User: The target is a putative Gram-negative pili assembly chaperone from an unclassified Cyanobium, possibly just one domain of it: MGSERPCVSLCSESLLGSLCREADRLWQRCRSLAGALERCMDPHLRARLSAELADLQRRRGELERLARAWHRRGGLDPLLLAFLAEISSRSIGRGVGEAL

The starting design is a 78-residue minibinder: SEEAREIIKLLLEYLKAKLKRKRGFRKSRAYRFIKKMIRRIERMVEDENISEETMERILEILALIDEIFDRWLEEDEQ

Computed backbone of the complex, before any changes:
């Protein structure tokens, strides 16, 4: 208890903050799918994993574009928007989009 | 309020100590981004006229940073 950070569980979470947390979960899932694709040899499973990863990456791109567009407009917390853009643009690992 | 400001300062010192322990990651993109965010928040907190709404957002951001910090640094080193 004494070595723990101060309690922050009482602070309210904004809608934009919730979106950042969702974007972080999305990033984690994309990394998991990318890792599974590196190990998977079954053509049917690979096709399904690739399709899901492509869909999630499209969602991440939408979130990044949203964050950057709203940052230019103003009116929303610029620090949280910067965070959302950073989360949505984080690399999900080697091999994504590396088909020759 | 002065209570919120003091909590923010305590969280900032806690996170700066974490940055110091993780100095081996100082070249990672995540480390540099988090350090920049912390420095920006430090400057904002020095403003005597900071609004309660802004302090609420800062508390939210600091909590988010603490939640993701170790995980992001380890993933960047992959």
């Amino acid at each position: 208890m004494g070595s723990e950070r101060p309690c922050v569980s009482l602070c309210s979470e904004s809608l934009l903050g919730s979106l950042c947390r969702e974007a972080d979960r999305l990033w984690q899932r994309c990394r998991s799918l990318a890792g599974a694709l590196e190990r998977c040899m079954d053509p049917h499973l690979r096709a399904r994993l690739s399709a899901e990863l492509a869909d999630l990456q499209r969602r991440r791109g939408e979130l990044e574009r949203l964050a950057r567009a709203w940052h230019r407009r103003g009116g929303l917390d610029p620090l949280l928007l910067a965070f959302l853009a950073e989360i949505s643009s984080r690399s999900i690992g080697r091999g994504v989009g590396e088909a020759l | 309020s002065e209570e919120a400001r003091e909590i923010i300062k305590l969280l900032l010192e806690y996170l700066k100590a974490k940055l110091k322990r993780k100095r081996g990651f100082r070249k990672s993109r995540a480390y540099r981004f988090i350090k920049k965010m912390i420095r920006r928040i430090e400057r904002m907190v020095e403003d005597e006229n900071i609004s309660e709404e802004t302090m609420e957002r800062i508390l939210e951001i600091l909590a988010l940073i603490d939640e993701i910090f170790d995980r992001w640094l380890e993933e960047d080193e992959q």

How does it sit?

Expert: All structures and binding effects here are computed, not measured, and may be mistaken. The binder's third helix makes most of the contacts. Its Ile61, Leu64, Ile65, Ile68 and Trp72 surround target Phe83, while Glu67, Arg71, Glu75 and Asp76 form salt bridges with target Arg21, Asp24, Arg31 and Arg90, respectively. The second helix covers target Leu79, Phe83 and Glu86, and the first lies against the target's N-terminal loop. This design is the reference until a mutant improves on it.

User: What does L59I + E67F + R71E do?

Expert: Predicted binding is much weaker, with no reliable placement of the binder. Leu59 loses its original shape beside target Cys11, and the salt bridges to target Arg21 and Asp24 can no longer form. Glu71 could also repel Asp24, though the three effects cannot be separated.

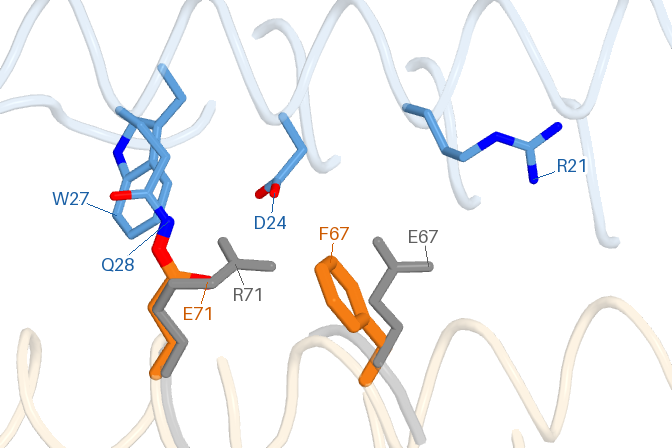
R71E and E67F near target Arg21, Asp24, Trp27 and Gln28, with old side chains gray, new ones orange and target residues blue. Throughout, dashed lines are the polar contacts of just the one model drawn; the discussion ignores those that don't recur across predictions.

User: And I7E?

Expert: It is predicted to be advantageous and becomes the reference. In the first helix, Ile7 has no lasting contact with the target, whereas Glu7 hydrogen-bonds to target Ser9. The gain may come from that bond or from removing a hydrophobic side chain at the interface's edge.

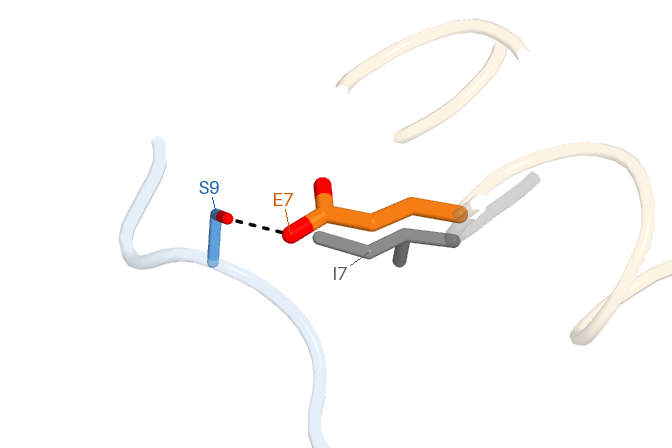
I7E beside target Ser9.

User: What about L64A + D66M + R71S?

Expert: This mutant is strongly disfavored by the calculation, and its binding mode is uncertain. Alanine is probably too small to fill Leu64's place among target Cys20, Arg21 and Phe83. The other changes remove the charges that pair with target Arg5 and Asp24.

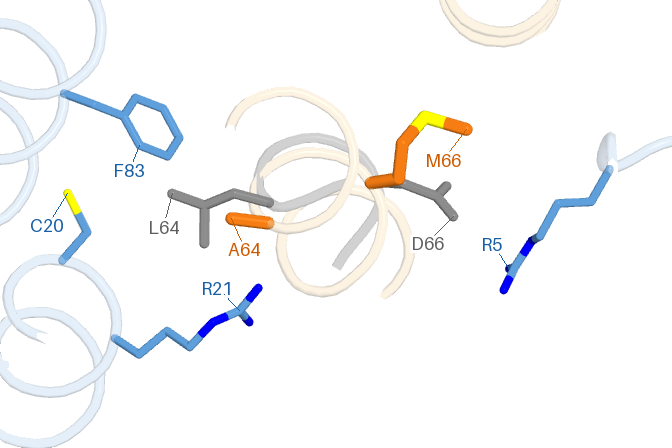
L64A and D66M, overlaid on the reference pose, near target Arg5, Cys20, Arg21 and Phe83.

User: What happens with R21E in the binder?

Expert: Predicted affinity is about the same, so the reference stays. This first-helix arginine has no persistent target contact, and glutamate only grazes target Gly2 and Ser3. Its charge seems to matter little.

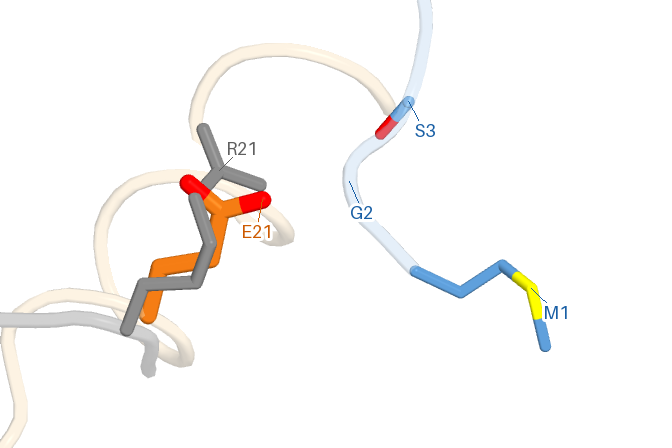
Binder R21E near target Met1, Gly2 and Ser3.

User: How does F33D + E75Y + D76L fare?

Expert: It is expected to be a far weaker binder, and no dependable complex emerges. In the reference, Phe33 rests against target Phe83 and Glu86, a setting where aspartate would plausibly be costly to bury and repelled. Salt bridges to target Arg31 and Arg90 are also given up.

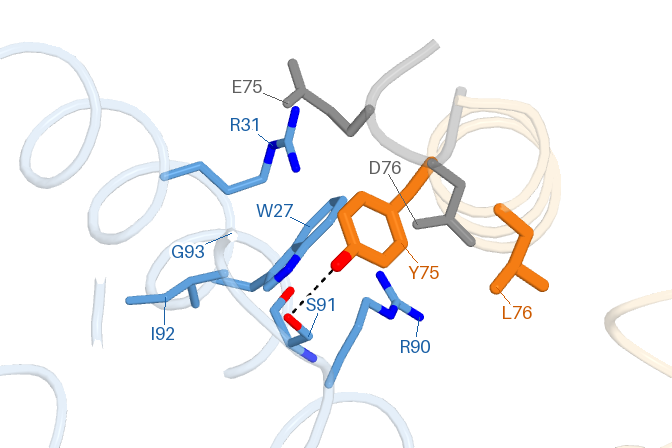
E75Y and D76L near target Trp27, Arg31 and Arg90.

User: And R29Q + L59D + E67Q?

Expert: Predicted binding is weaker. The glutamines keep hydrogen bonds to target Glu86 and Arg21, but these replace salt bridges, suggesting that charge helps. Neither Leu59 nor Asp59 holds a target contact in this comparison. Binder Trp72 also loses its hydrogen bond to target Asp24.

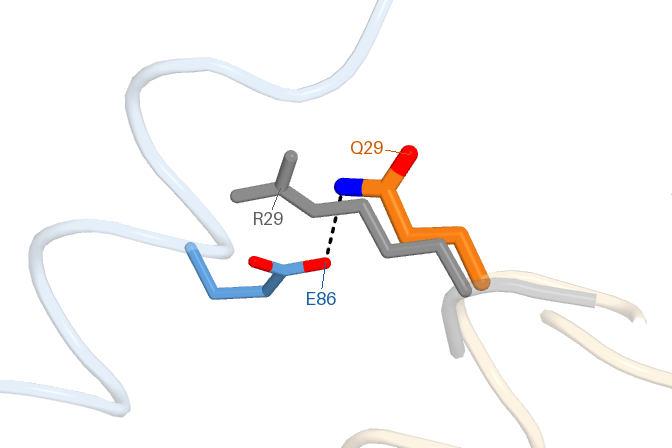
R29Q beside target Glu86, with the reference binder overlaid on the new pose.

User: What about R29L + W72Y?

Expert: The pair is predicted to be damaging. Leu29 gives up the salt bridge to target Glu86. Tyr72 preserves the hydrogen bonds and still meets target Trp27 and Arg90, but loses tryptophan's contacts with Phe83, Glu86 and Ile87. The smaller ring probably fills this site less well.

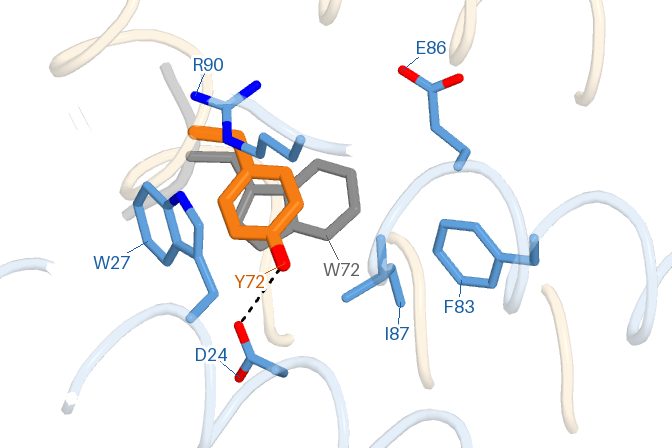
W72Y among target Asp24, Trp27, Phe83, Glu86, Ile87 and Arg90.

User: What does M37K + E60L + L64F do?

Expert: It lowers predicted affinity. Leu60 touches target Cys11 but cannot make Glu60's hydrogen bonds to target Ser14. Lys37 trades methionine's contact with target Leu79 for Phe83, bringing a charge toward a nonpolar surface. Phe64 additionally reaches target Ile87, while binder Ile68 loses Phe83, possibly through crowding.

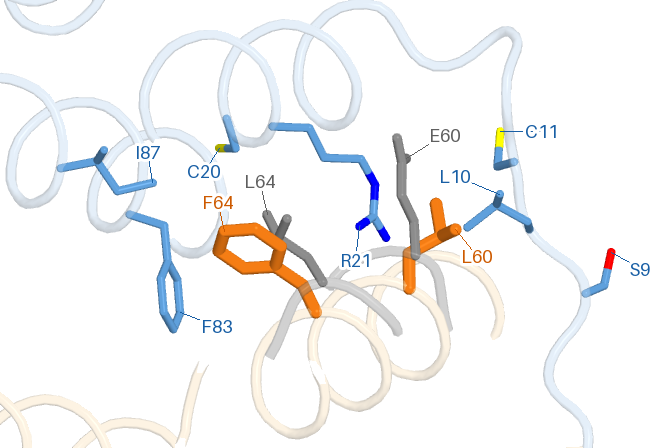
L64F and E60L near target Cys11, Cys20, Arg21, Phe83 and Ile87.

User: And E75A?

Expert: The calculation favors it, making it the new reference. Near the end of the third helix, alanine keeps the contact with target Trp27 and drops the salt bridge to Arg31. The contacts alone do not explain the gain. Alanine's helix preference may help, or a small nonpolar group may suit Trp27 better.

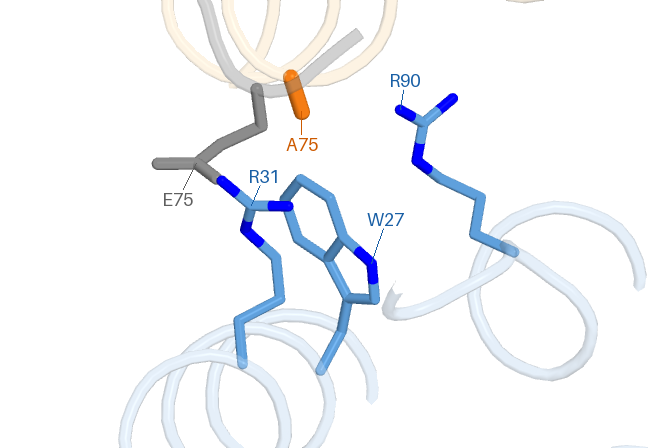
E75A near target Trp27, Arg31 and Arg90.

User: How about L11F?

Expert: It is predicted to be tolerated, without benefit, and is not kept. Leu11 only brushes target Arg5 and Pro6, and phenylalanine sits more firmly on Pro6. Binder Arg29 gains a hydrogen bond to target Ser89, but Glu7 loses its hold on target Val8 and Ser9, so the effects may cancel.

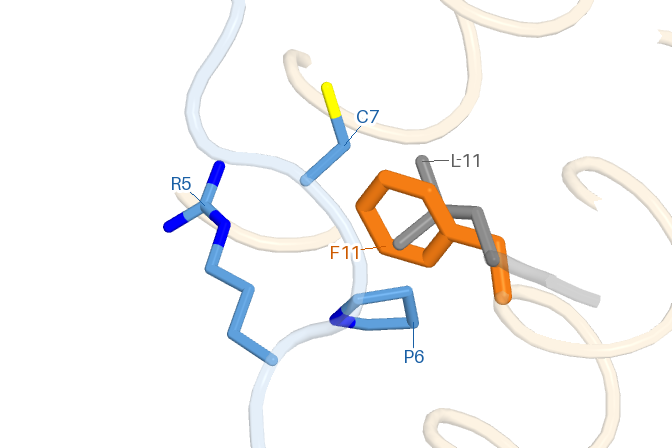
L11F near target Arg5, Pro6 and Cys7.

User: What happens with E7G + R21E + I68T?

Expert: Predicted binding is stronger, and all three changes enter the reference. Gly7 loses the hydrogen bonds to target Ser9 and just skims Val8, so those bonds appear dispensable. Binder Glu21 makes no regular contact, and Thr68 meets target Phe83 as isoleucine does. No new contact accounts for the gain, and although R21E alone is neutral earlier, the credit cannot be assigned.

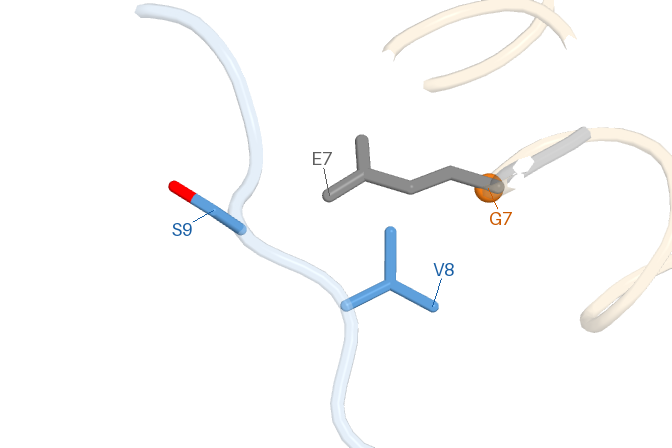
E7G near target Val8 and Ser9.

User: And L64I?

Expert: Predicted affinity is essentially unchanged, and leucine stays. Isoleucine keeps target Cys20, Arg21 and Phe83 and adds Gly17, while binder Thr68 gains contact with target Asp24. Either aliphatic shape seems to fit.

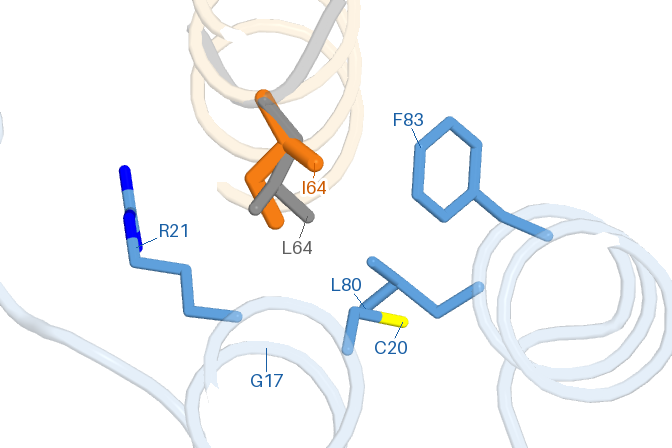
L64I among target Gly17, Cys20, Arg21, Leu80 and Phe83.

User: What about Q78Y?

Expert: The calculation is indifferent to it, so the reference holds. Gln78, at the binder's C-terminus, has only a glancing contact with target Arg31, and tyrosine finds no stable partner.

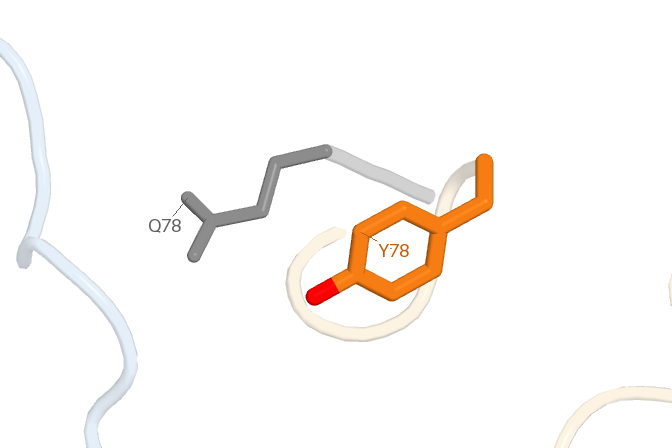
Q78Y, with the reference binder overlaid on the new pose and no target residue near enough to draw.

User: How does I61F + R71Y + Q78W fare?

Expert: This is expected to be a weaker binder. Tyr71 lies against target Trp27 and Gln28 but forfeits arginine's salt bridge to Asp24 and hydrogen bond to Gln28. Phe61 exchanges target Leu80 for Phe83, while binder Phe33 and Thr68 both lose Phe83, which suggests crowding. Trp78 makes no consistent contact.

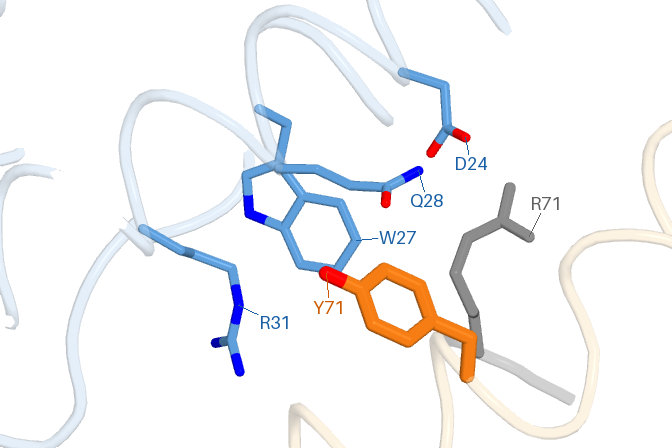
R71Y near target Asp24, Trp27, Gln28 and Arg31.

User: And E60Q + I65V + D66Q?

Expert: It is disfavored by the calculation. The glutamines lose Glu60's hydrogen bonds to target Ser14 and Asp66's salt bridge to target Arg5, although Val65 meets target Phe83 more fully than isoleucine. The binder shifts, taking Met37 and Met44 off target Leu79. The two carboxylates may help hold it in position.

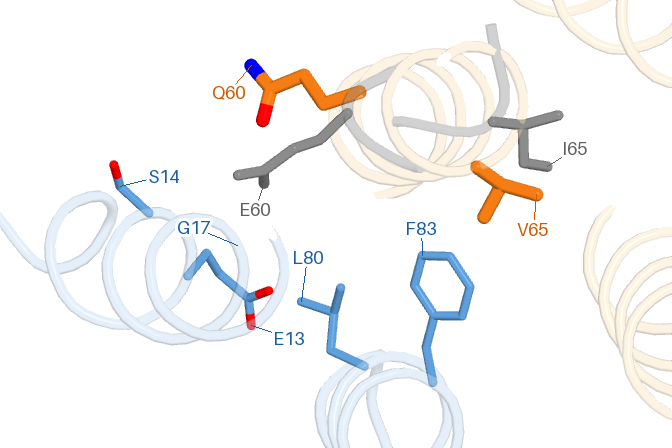
E60Q and I65V near target Glu13, Ser14, Leu80 and Phe83.

User: What does Q78M do?

Expert: It is predicted to be tolerated but no better, and is not carried forward. Methionine lightly touches target Arg31, as glutamine does, and also Gly95. This terminal position seems to contribute little.

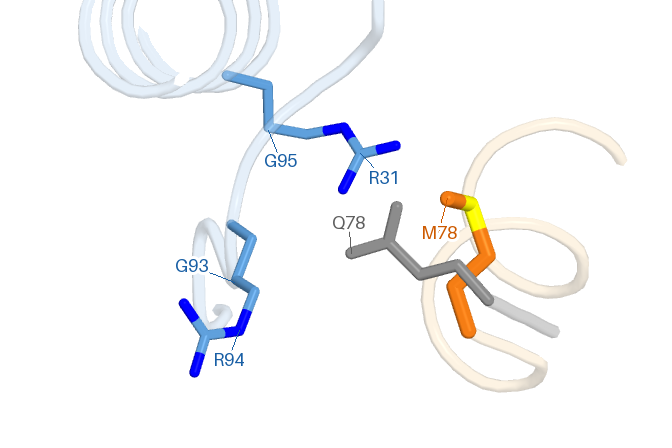
Q78M near target Arg31, Gly93, Arg94 and Gly95.

User: What about I61Y + D66G + W72V?

Expert: Predicted affinity is far lower, and the binder has no trustworthy position. Valine is unlikely to cover Trp72's broad site between target Trp27 and Arg90. Tyr61 brings bulk and a hydroxyl to a position facing target Leu79 and Leu80. Gly66 removes the charge paired with target Arg5 and may loosen the helix.

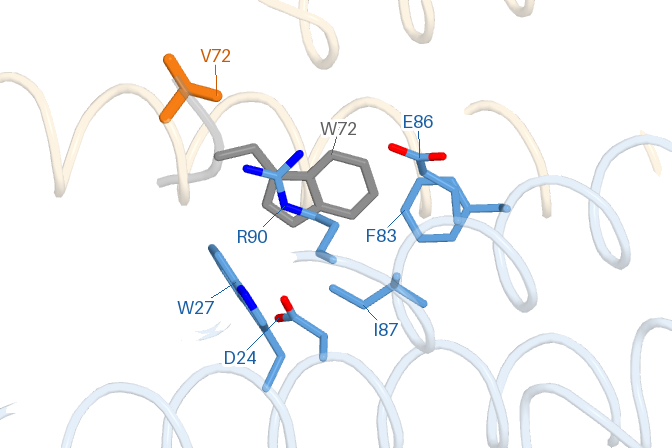
W72V, overlaid on the reference pose, among target Trp27, Phe83, Glu86, Ile87 and Arg90.

User: And T54R + I61V?

Expert: This mutant is expected to be a stronger binder and takes over as the reference. Thr54 has no settled contact, while Arg54 just reaches target Asp77, perhaps adding some attraction. Val61 keeps target Leu79 and Leu80, and binder Glu60 now touches Leu80 too. The smaller side chain may allow a closer fit, but neither change is tested alone.

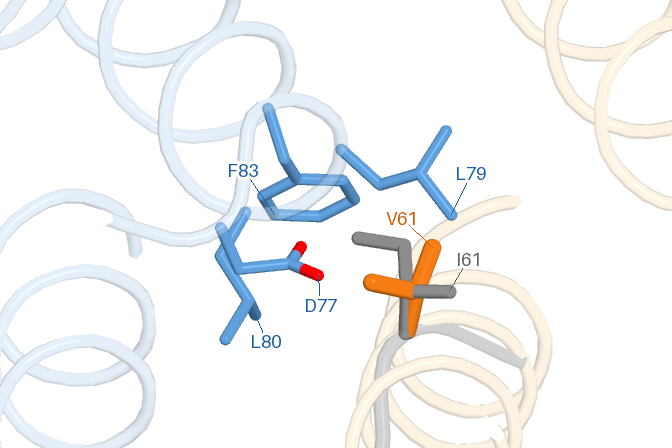
I61V near target Asp77, Leu79, Leu80 and Phe83.

User: How about T68N?

Expert: Predicted binding is weaker, so threonine stays. Thr68 sits against target Phe83, whereas asparagine only brushes Phe83 and Asp24, and binder Trp72 loses its hydrogen bond to Asp24. Isoleucine and threonine both offer a branched side chain with a methyl group, which probably suits the ring better than an amide.

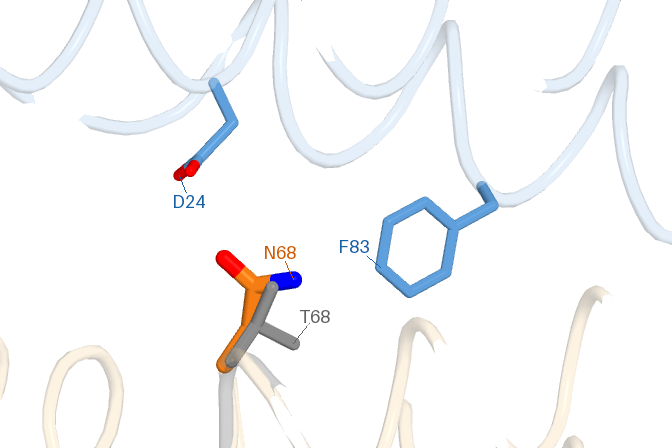
T68N near target Asp24 and Phe83.

User: Which design is best overall?

Expert: The one carrying I7G + R21E + T54R + I61V + I68T + E75A has much stronger predicted binding than the start, with a confidently modelled interface. Its sequence is: SEEAREGIKLLLEYLKAKLKEKRGFRKSRAYRFIKKMIRRIERMVEDENISEERMERILEVLALIDETFDRWLEADEQ

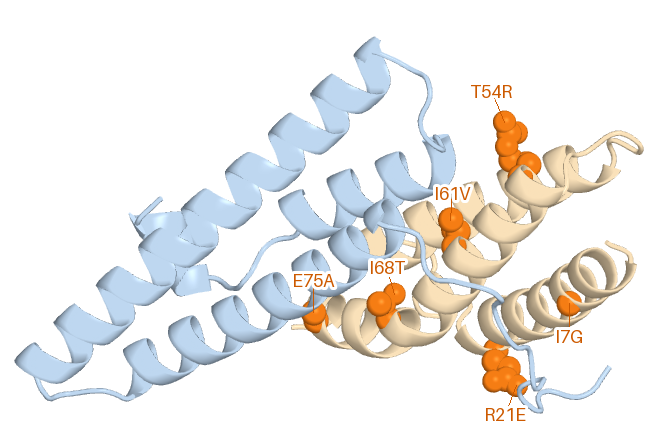
The final complex, with the target pale blue, the binder pale orange and side chains that differ from the start as orange spheres.

User: What does this target want from a binder?

Expert: The predictions favor close, uncrowded coverage of target Leu79, Leu80 and Phe83. On the binder, that means a modest aliphatic residue such as valine at 61, leucine or isoleucine at 64, and threonine over asparagine at 68. Phe33 and Met37 complete this cover, and Trp72 spans the neighboring site by target Trp27 and Ile87.

Around that core, the predictions favor keeping the binder's charged partners: Arg29 for target Glu86, Glu60 for Ser14, Asp66 for Arg5, Glu67 for Arg21, Arg71 for Asp24 and Asp76 for Arg90. This evidence comes from combined changes, so their individual worth is uncertain. Not every salt bridge helps, since alanine is favored over glutamate at 75. Binder positions 11, 21 and 78 are more forgiving.

The mutants disfavored by the calculation suggest avoiding aromatics at 61, smaller residues at 72, charges at 33 or 37, and the removal of several polar partners at once.